The target is a YcgL domain-containing protein from Cyanobacteriota.

Target sequence: MATQIYYLLRSRQDGSYLAARPREGEAKEASAFLLVFNADYEALTYLNAHAPDLANRFSVESLPPSRLSPVLERWGYQGIGVVEEPRQPRVEFYRRS

Starting antibody Fv, with heavy chain (HC) and light chain (LC) each numbered sequentially: VH: EVQLVESGGGLVQPGGSLRLSCAASGFTFSDYYMNWVRQAPGKGLEWVSWISSKGSSTYYADSVKGRFTISRDNAKNSLSLQMNSLRDEDTAVYYCARAAFLFMTYYMDVWGQGTTVTVSS VL: DIQMTQSPSSVSASVGDRVTITCRASQGISLYLAWYQQKPGKAPKFLIYAAAVRASGVPSRFSGSGSGTDFTLTISSLQPEDFATYYCLQGFGLSDTFGGGTKVEIK

Folding the sequences together gives this model.
């Protein structure tokens, strides 16, 4: 359970990670959620399906579950957005607790 | 065919009130965030407000905060903007726009034709 | 609020010209930038999102680039139907902010 590796999309330009901003709940400040994928090919499929013009601007990075919290803290993300079906625009949001 | 039609514009005196409506058709209205954007004569676009798909969250530009109220009725596929305490600078064409979640966030992908509000003594 | 400075305010160009429009944000907005096209008397038309991704039906002569604070819209070979005003829009914050617009006129 705690051994699942996630995959992230990281900008080659500034090293930031691709994140979603769903504008949910109380709207005092936009919340950013780190996009995560269960496989590297799913991350690439998502990018090619929804933002093909950006394909060369991101690289796939693997992330062990134990390193997720440090990444969220460093970049100020409120949680993760899980992409279960990469060809769909749908993202499942989970706030960190 | 996706369509947004604004109505309710007109002439009103400073300090007055007006309610704009936007009728939506051709899509599942309750799946989309909605926006009002205005454009003063000869000027650029100015975002006014958005409302989340279920109406649980709203946000306003500082220039209208406290005077304007965005609302929606998902059963009637209708968006509204209640405008109170109107000022000369509120004179503009008002557009409604739907926002779809495309890549990472919402983008205004479909716009109505606009309705004109004139605030003048 | 995040300020968007768009330049130039207008440009005169001929059919076939390359036209470049820039937009600068007052703070980093990552890729949360859209471009809109507006013709006189018409509502804006959705052109580009995520700084570089063309909306459905937008011709390949339109391209967007940039990240962070500096963004560019390029029309590689201007067509008669491209004479319009172009606006950038930031979607990073809770409020949305348009640039001041760039009017592309026939020379």
């Amino acid at each position: 359970m705690a051994t699942q590796i996630y995959y992230l999309l990281r900008s080659r330009q500034d090293g930031s990670y691709l994140a979603a901003r769903p504008r949910e709940g109380e709207a005092k400040e936009a919340s950013a959620f780190l996009l995560v994928f269960n496989a590297d090919y799913e991350a690439l499929t998502y990018l090619n399906a929804h933002a093909p013009d950006l394909a060369n601007r991101f690289s796939v990075e693997s992330l062990p579950p134990s390193r997720l919290s440090p990444v969220l803290e460093r970049w100020g993300y409120q949680g993760i957005g899980v992409v279960e079906e990469p060809r769909q625009p749908r993202v499942e949001f989970y706030r960190r607790s | 065919e996706v369509q947004l039609v604004e109505s309710g514009g007109g002439l009103v005196q400073p300090g007055g009130s007006l309610r704009l409506s936007c009728a939506a058709s051709g899509f599942t209205f309750s799946d989309y965030y909605m926006n009002w954007v205005r454009q003063a004569p000869g000027k650029g676009l100015e975002w006014v407000s958005w409302i989340s798909s279920k109406g649980s969250s709203t946000y306003y530009a500082d220039s209208v905060k406290g005077r304007f109220t965005i609302s929606r009725d998902n059963a009637k596929n209708s968006l509204s903007l209640q405008m109170n305490s109107l000022r000369d600078e509120d004179t503009a064409v008002y557009y409604c726009a739907r926002a779809a979640f495309l890549f990472m966030t919402y983008y205004m992908d479909v716009w109505g034709q606009g309705t004109t509000v004139t605030v003048s003594s | 609020d995040i300020q968007m400075t768009q330049s130039p305010s207008s440009v005169s160009a001929s059919v076939g010209d390359r036209v470049t429009i820039t937009c600068r944000a007052s703070q980093g907005i990552s890729l949360y930038l859209a471009w809109y096209q507006q013709k006189p008397g018409k509502a804006p038309k959705f052109l580009i999102y995520a700084a570089a991704v063309r909306a459905s039906g937008v011709p390949s002569r339109f391209s967007g680039s940039g990240s962070g604070t500096d963004f560019t819209l390029t029309i590689s070979s201007l067509q008669p139907e491209d004479f319009a005003t172009y606006y950038c829009l930031q979607g990073f914050g809770l409020s949305d902010t348009f640039g001041g617009g760039t009017k592309v006129e026939i020379k």

All structures and outcomes here are computed rather than measured, with binding predicted from a model's score for the interface.

The first variant swaps Y to Q at HC position 33 and G to S at LC position 93. HC Y33 lies against target R23 and hydrogen-bonds to its backbone, while the backbone of LC G93 bonds to the same arginine. The variant is superior by the score and becomes the parent sequence, on which further swaps are made. HC Q33 only grazes target R23, LC S93 keeps its backbone bond, and LC G91 adds another. The arginine may settle better against the LC loop, though neither swap can be credited alone.

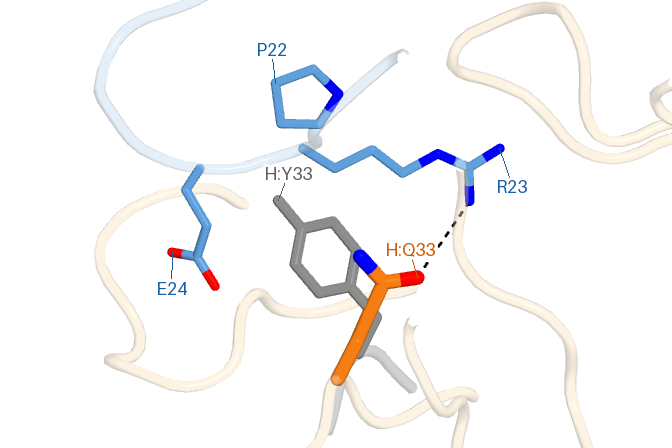
Y to Q at HC position 33 near target P22, R23 and E24, with the old side chain gray, the new one orange and target residues blue. Dashes in these pictures mark polar contacts in a single prediction; only those that persist from model to model count as bonds in the text.

Next comes F to Y at HC position 103, in CDR-H3. The phenylalanine sits among target L18, Y46, L47, H50, A51 and L54. A far weaker binder is expected, so the parent sequence stays. The model cannot place this variant reliably, leaving no new contacts to inspect. A plausible cause is that the added hydroxyl finds neither room nor a bonding partner in this largely nonpolar pocket.

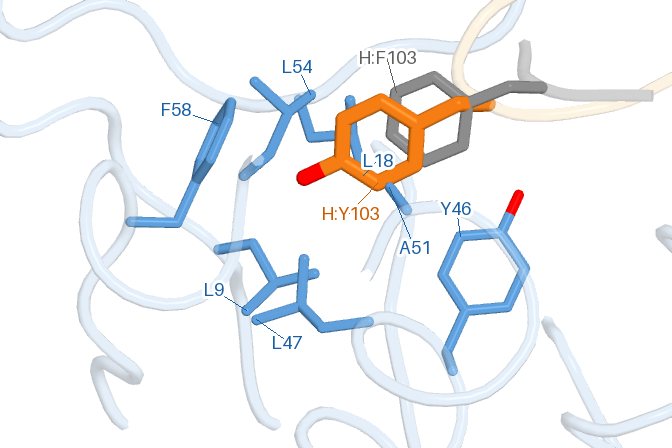
F to Y at HC position 103, among target L18, Y46, L47, A51 and L54.

Two LC swaps follow, Y to F at position 32 and A to S at position 52. LC Y32 hydrogen-bonds to the backbone of target A19 and rests on target R21, while LC A52 skims target D53 and L54. By the score, the pair is inferior, and it is dropped. LC F32 keeps the arginine contact but loses the bond, and LC S52 remains peripheral. The missing hydroxyl is the likelier cause, although the swaps are not tested separately.

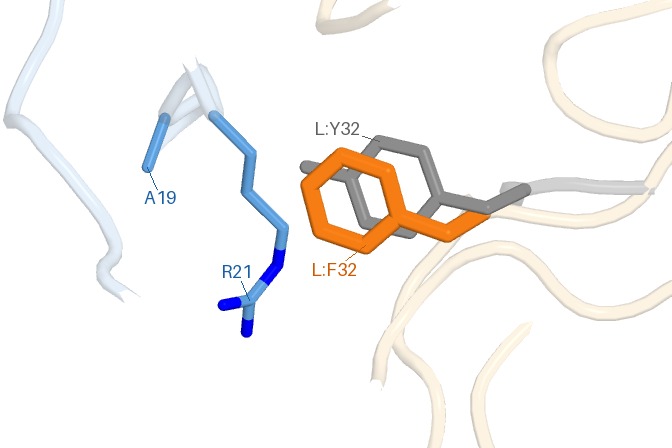
Y to F at LC position 32, beside target A19 and R21.

A swap of G to D at LC position 91 alters a CDR-L3 residue whose backbone bonds to target R23. This variant is expected to be a stronger binder and takes over as the parent sequence. LC D91 loses that bond and makes only slight contact with the arginine. Elsewhere, HC Y59 gains a bond to the backbone of target K28, and HC F103 loses contact with target L54. Negative charge near the arginine may help, but the aspartate forms no salt bridge, so the explanation is uncertain.

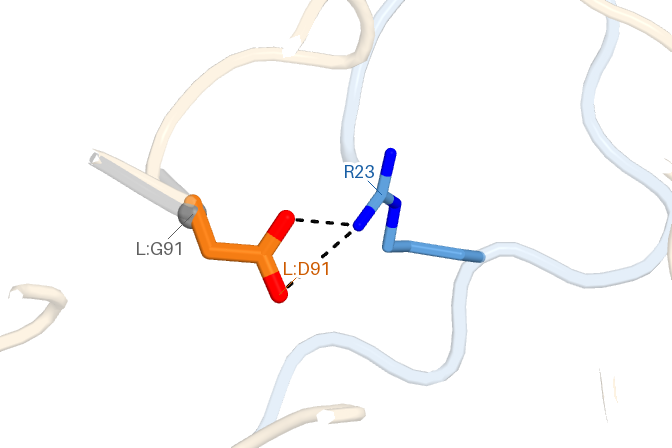
G to D at LC position 91, with target R23.

The adjacent residue changes from F to T at LC position 92, where the ring lies against target R21. The result is far inferior by the score and is not kept. LC T92 merely brushes target R21 and A30, while HC F103 regains target L54. In this parent sequence, the short threonine seems to offer nothing in exchange for the ring's broad contact with the arginine.

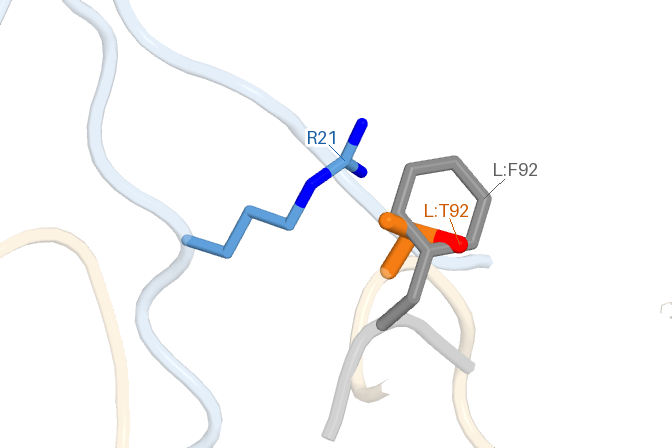
F to T at LC position 92, beside target R21.

Another variant combines F to M at HC position 101 with L to V at LC position 31. HC F101 covers target V91 and F93, whereas LC L31 lightly touches target L54, R57 and F58. Predicted binding is much weaker, and both swaps are discarded. No dependable pose emerges. Flexible methionine may cover the hydrophobic patch less well than a flat ring, but the shorter valine could also contribute.

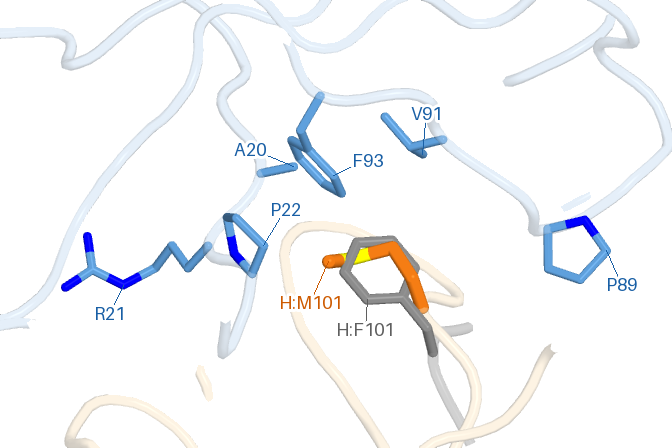
F to M at HC position 101, near target P22, P89, V91 and F93.

Swapping Y to F at HC position 59 removes the hydroxyl from a CDR-H2 residue that hydrogen-bonds to the backbone of target A27 and K28. The variant is inferior by the score, so tyrosine stays. HC F59 has no lasting contact with the target, which suggests that the hydroxyl is what ties this position to the target loop. New bonds from HC F103 to target Y46 and from LC Y32 to target R21 apparently do not compensate.

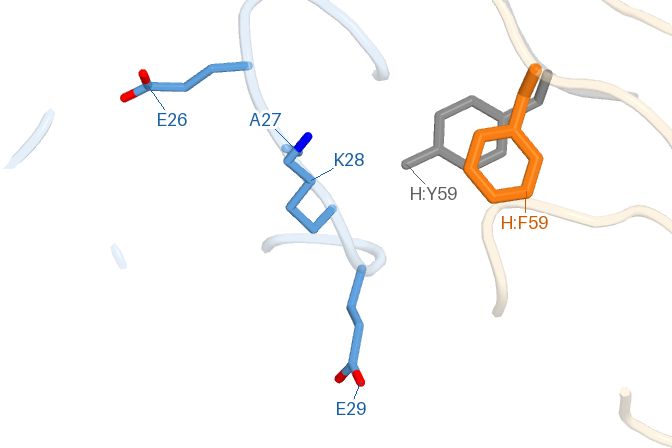
Y to F at HC position 59, alongside the target loop from E26 to E29.

The swap of W to D at HC position 50 replaces a large ring resting against target R23 with a small acid. Expected binding is essentially unchanged, and the parent sequence is retained. HC D50 forms a salt bridge with the arginine, but LC D96 loses its own. The arginine appears simply to trade one acidic partner for another, with no net benefit.

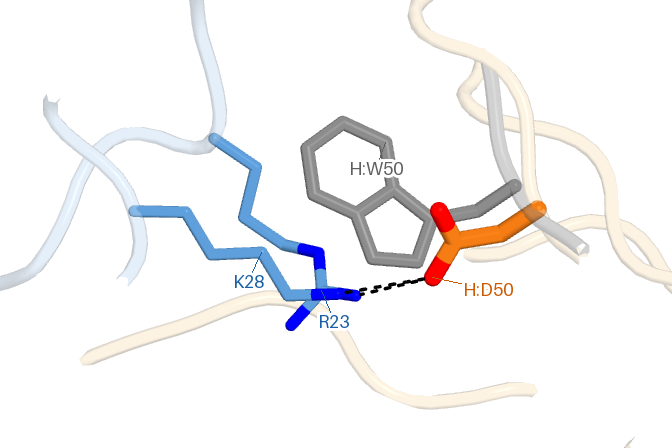
W to D at HC position 50, with target R23 and K28.

Back in CDR-H3, the swap is M to F at HC position 104. The methionine touches target L18, and its backbone hydrogen-bonds to that of target R21. The score marks this variant as far inferior, and it is set aside. HC F104 spreads over target L18, A19 and A20, yet the backbone bond disappears, as do the bonds from HC T105 to target R21 and from HC Y59 to target K28. The bulky ring probably pushes the two backbones out of alignment.

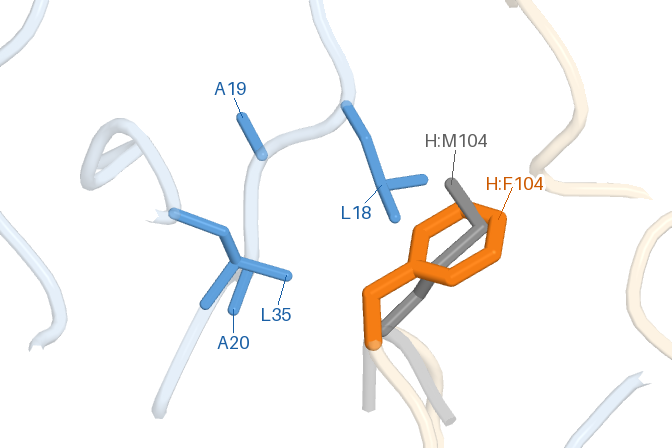
M to F at HC position 104, near target L18, A19, A20 and L35.

The same site then changes from M to I at HC position 104, again starting from contact with target L18 and a backbone bond to target R21. A stronger binder is predicted, and it becomes the parent sequence. HC I104 preserves both interactions. HC F103 gains a backbone bond to target Y46 and LC L94 meets target K28, although HC Y59 loses its bond to that lysine and HC Y106 leaves target P22. Compact, beta-branched isoleucine may steady the loop without disturbing its backbone pairing.

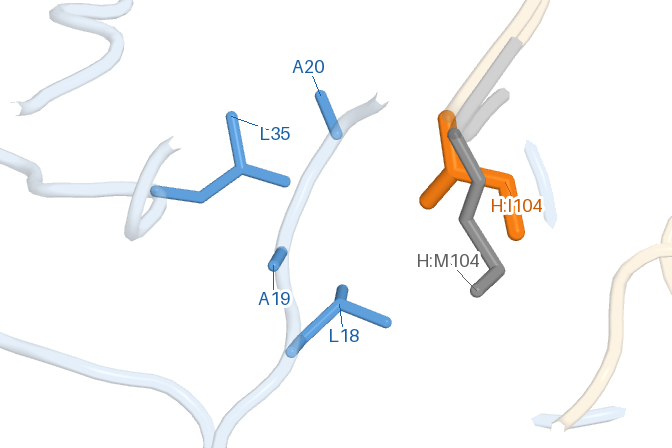
M to I at HC position 104, near target L18, A19, A20 and L35.

On this new background, F to T at LC position 92 recurs, again removing a ring from target R21. The variant is about level with the parent sequence by the score and is not adopted. This time the backbone of LC T92 bonds to target R21, and HC I104 reaches target A20. These gains may offset the lost ring. The cost of a swap can therefore depend on a residue in the other chain.

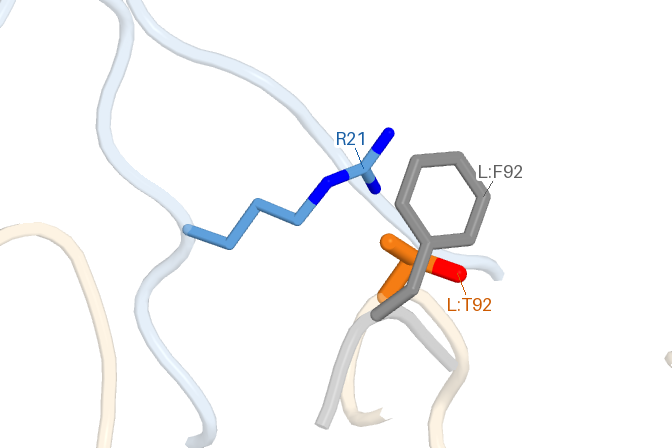
F to T at LC position 92, shown with target R21.

A double variant carries Q to W at HC position 33 and F to V at HC position 103. HC Q33 grazes target R23 and E24, while HC F103 fills its pocket and bonds through its backbone to target Y46. The pair is expected to bind far more weakly and is rejected. The model finds no convincing placement. Valine is probably too small for the pocket, but the tryptophan may share the blame.

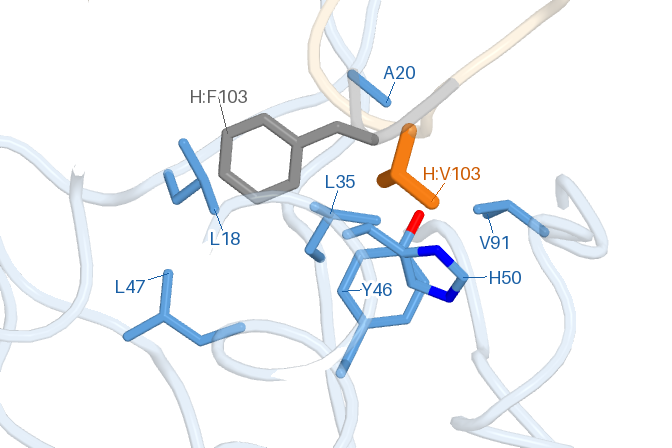
F to V at HC position 103, with the variant laid onto the earlier design's pose, near target L18, Y46, L47 and H50.

A single swap, F to N at HC position 103, replaces the ring lying between target L18 and the helical surface around target Y46. This is far inferior by the score, and phenylalanine remains. Again no reliable pose results. Asparagine is both smaller and more polar, and together with the tyrosine variant it suggests that the pocket needs a closely fitting nonpolar group.

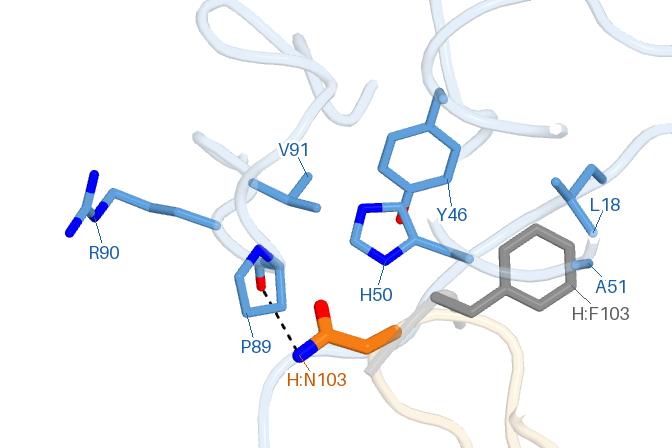
F to N at HC position 103, among target L18, Y46, H50, A51 and V91.

The next variant pairs S to T at HC position 52 with L to W at LC position 31. HC S52 contacts target E24, and LC L31 now rests on target F58. The prediction is a much weaker binder, so neither swap is carried forward. HC T52 only skims target R23, LC W31 covers target L54 and F58, and HC F103 loses its bond to target Y46. Added bulk at either site may shift the antibody enough to disturb CDR-H3.

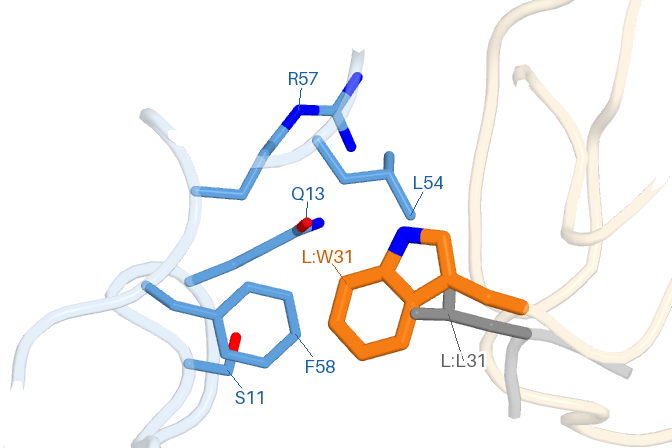
L to W at LC position 31, near target Q13, L54, R57 and F58.

Q to W at HC position 33 is then made alone, where glutamine has only glancing contact with target R23 and E24. The variant proves far inferior by the score, and the parent sequence stands. HC W33 lies against target E26, A27 and K28. HC W50 moves from target R23 to K28, and HC F101 loses target V91 and F93. The large ring seems to rearrange the interface, gaining local contacts at the expense of established ones.

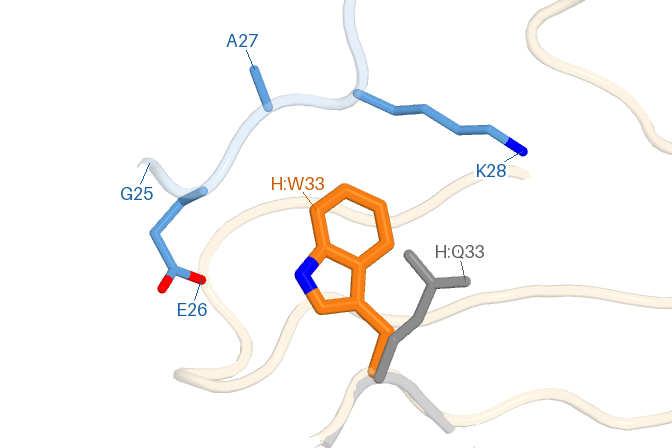
Q to W at HC position 33, with the old binder laid onto the new pose, beside target G25 to K28.

The best design overall carries Y to Q at HC position 33, M to I at HC position 104, G to D at LC position 91 and G to S at LC position 93. It is expected to be a far stronger binder than the starting antibody, though confidence in its modelled interface is moderate.

Final sequence: VH: EVQLVESGGGLVQPGGSLRLSCAASGFTFSDYQMNWVRQAPGKGLEWVSWISSKGSSTYYADSVKGRFTISRDNAKNSLSLQMNSLRDEDTAVYYCARAAFLFITYYMDVWGQGTTVTVSS VL: DIQMTQSPSSVSASVGDRVTITCRASQGISLYLAWYQQKPGKAPKFLIYAAAVRASGVPSRFSGSGSGTDFTLTISSLQPEDFATYYCLQDFSLSDTFGGGTKVEIK

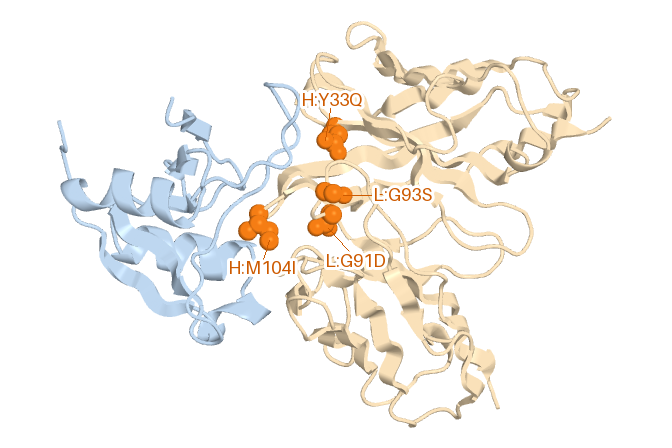
The whole final complex, with the target pale blue, the binder pale orange and side chains that differ from the start as orange spheres.

For this target, the predictions favor a hydrophobic CDR-H3, with HC F103 in the pocket around target L18, Y46 and L47, and probably HC F101 on target V91 and F93. Isoleucine is preferred at HC position 104, where it and HC T105 bond to the backbone of target R21. Tyrosine suits HC position 59 and probably LC position 32, where hydroxyls can reach the target backbone.

Around target R23, the favored set is HC Q33 with LC D91, S93 and the salt-bridging D96, while HC position 50 accepts tryptophan or aspartate. Phenylalanine is the safer choice at LC position 92, since tolerance of threonine depends on the background. The predictions argue against polar or small residues at HC position 103, phenylalanine at HC position 104 and tryptophan at HC position 33, and more generally against bulk that adds contact while displacing the bonds and packing of CDR-H3.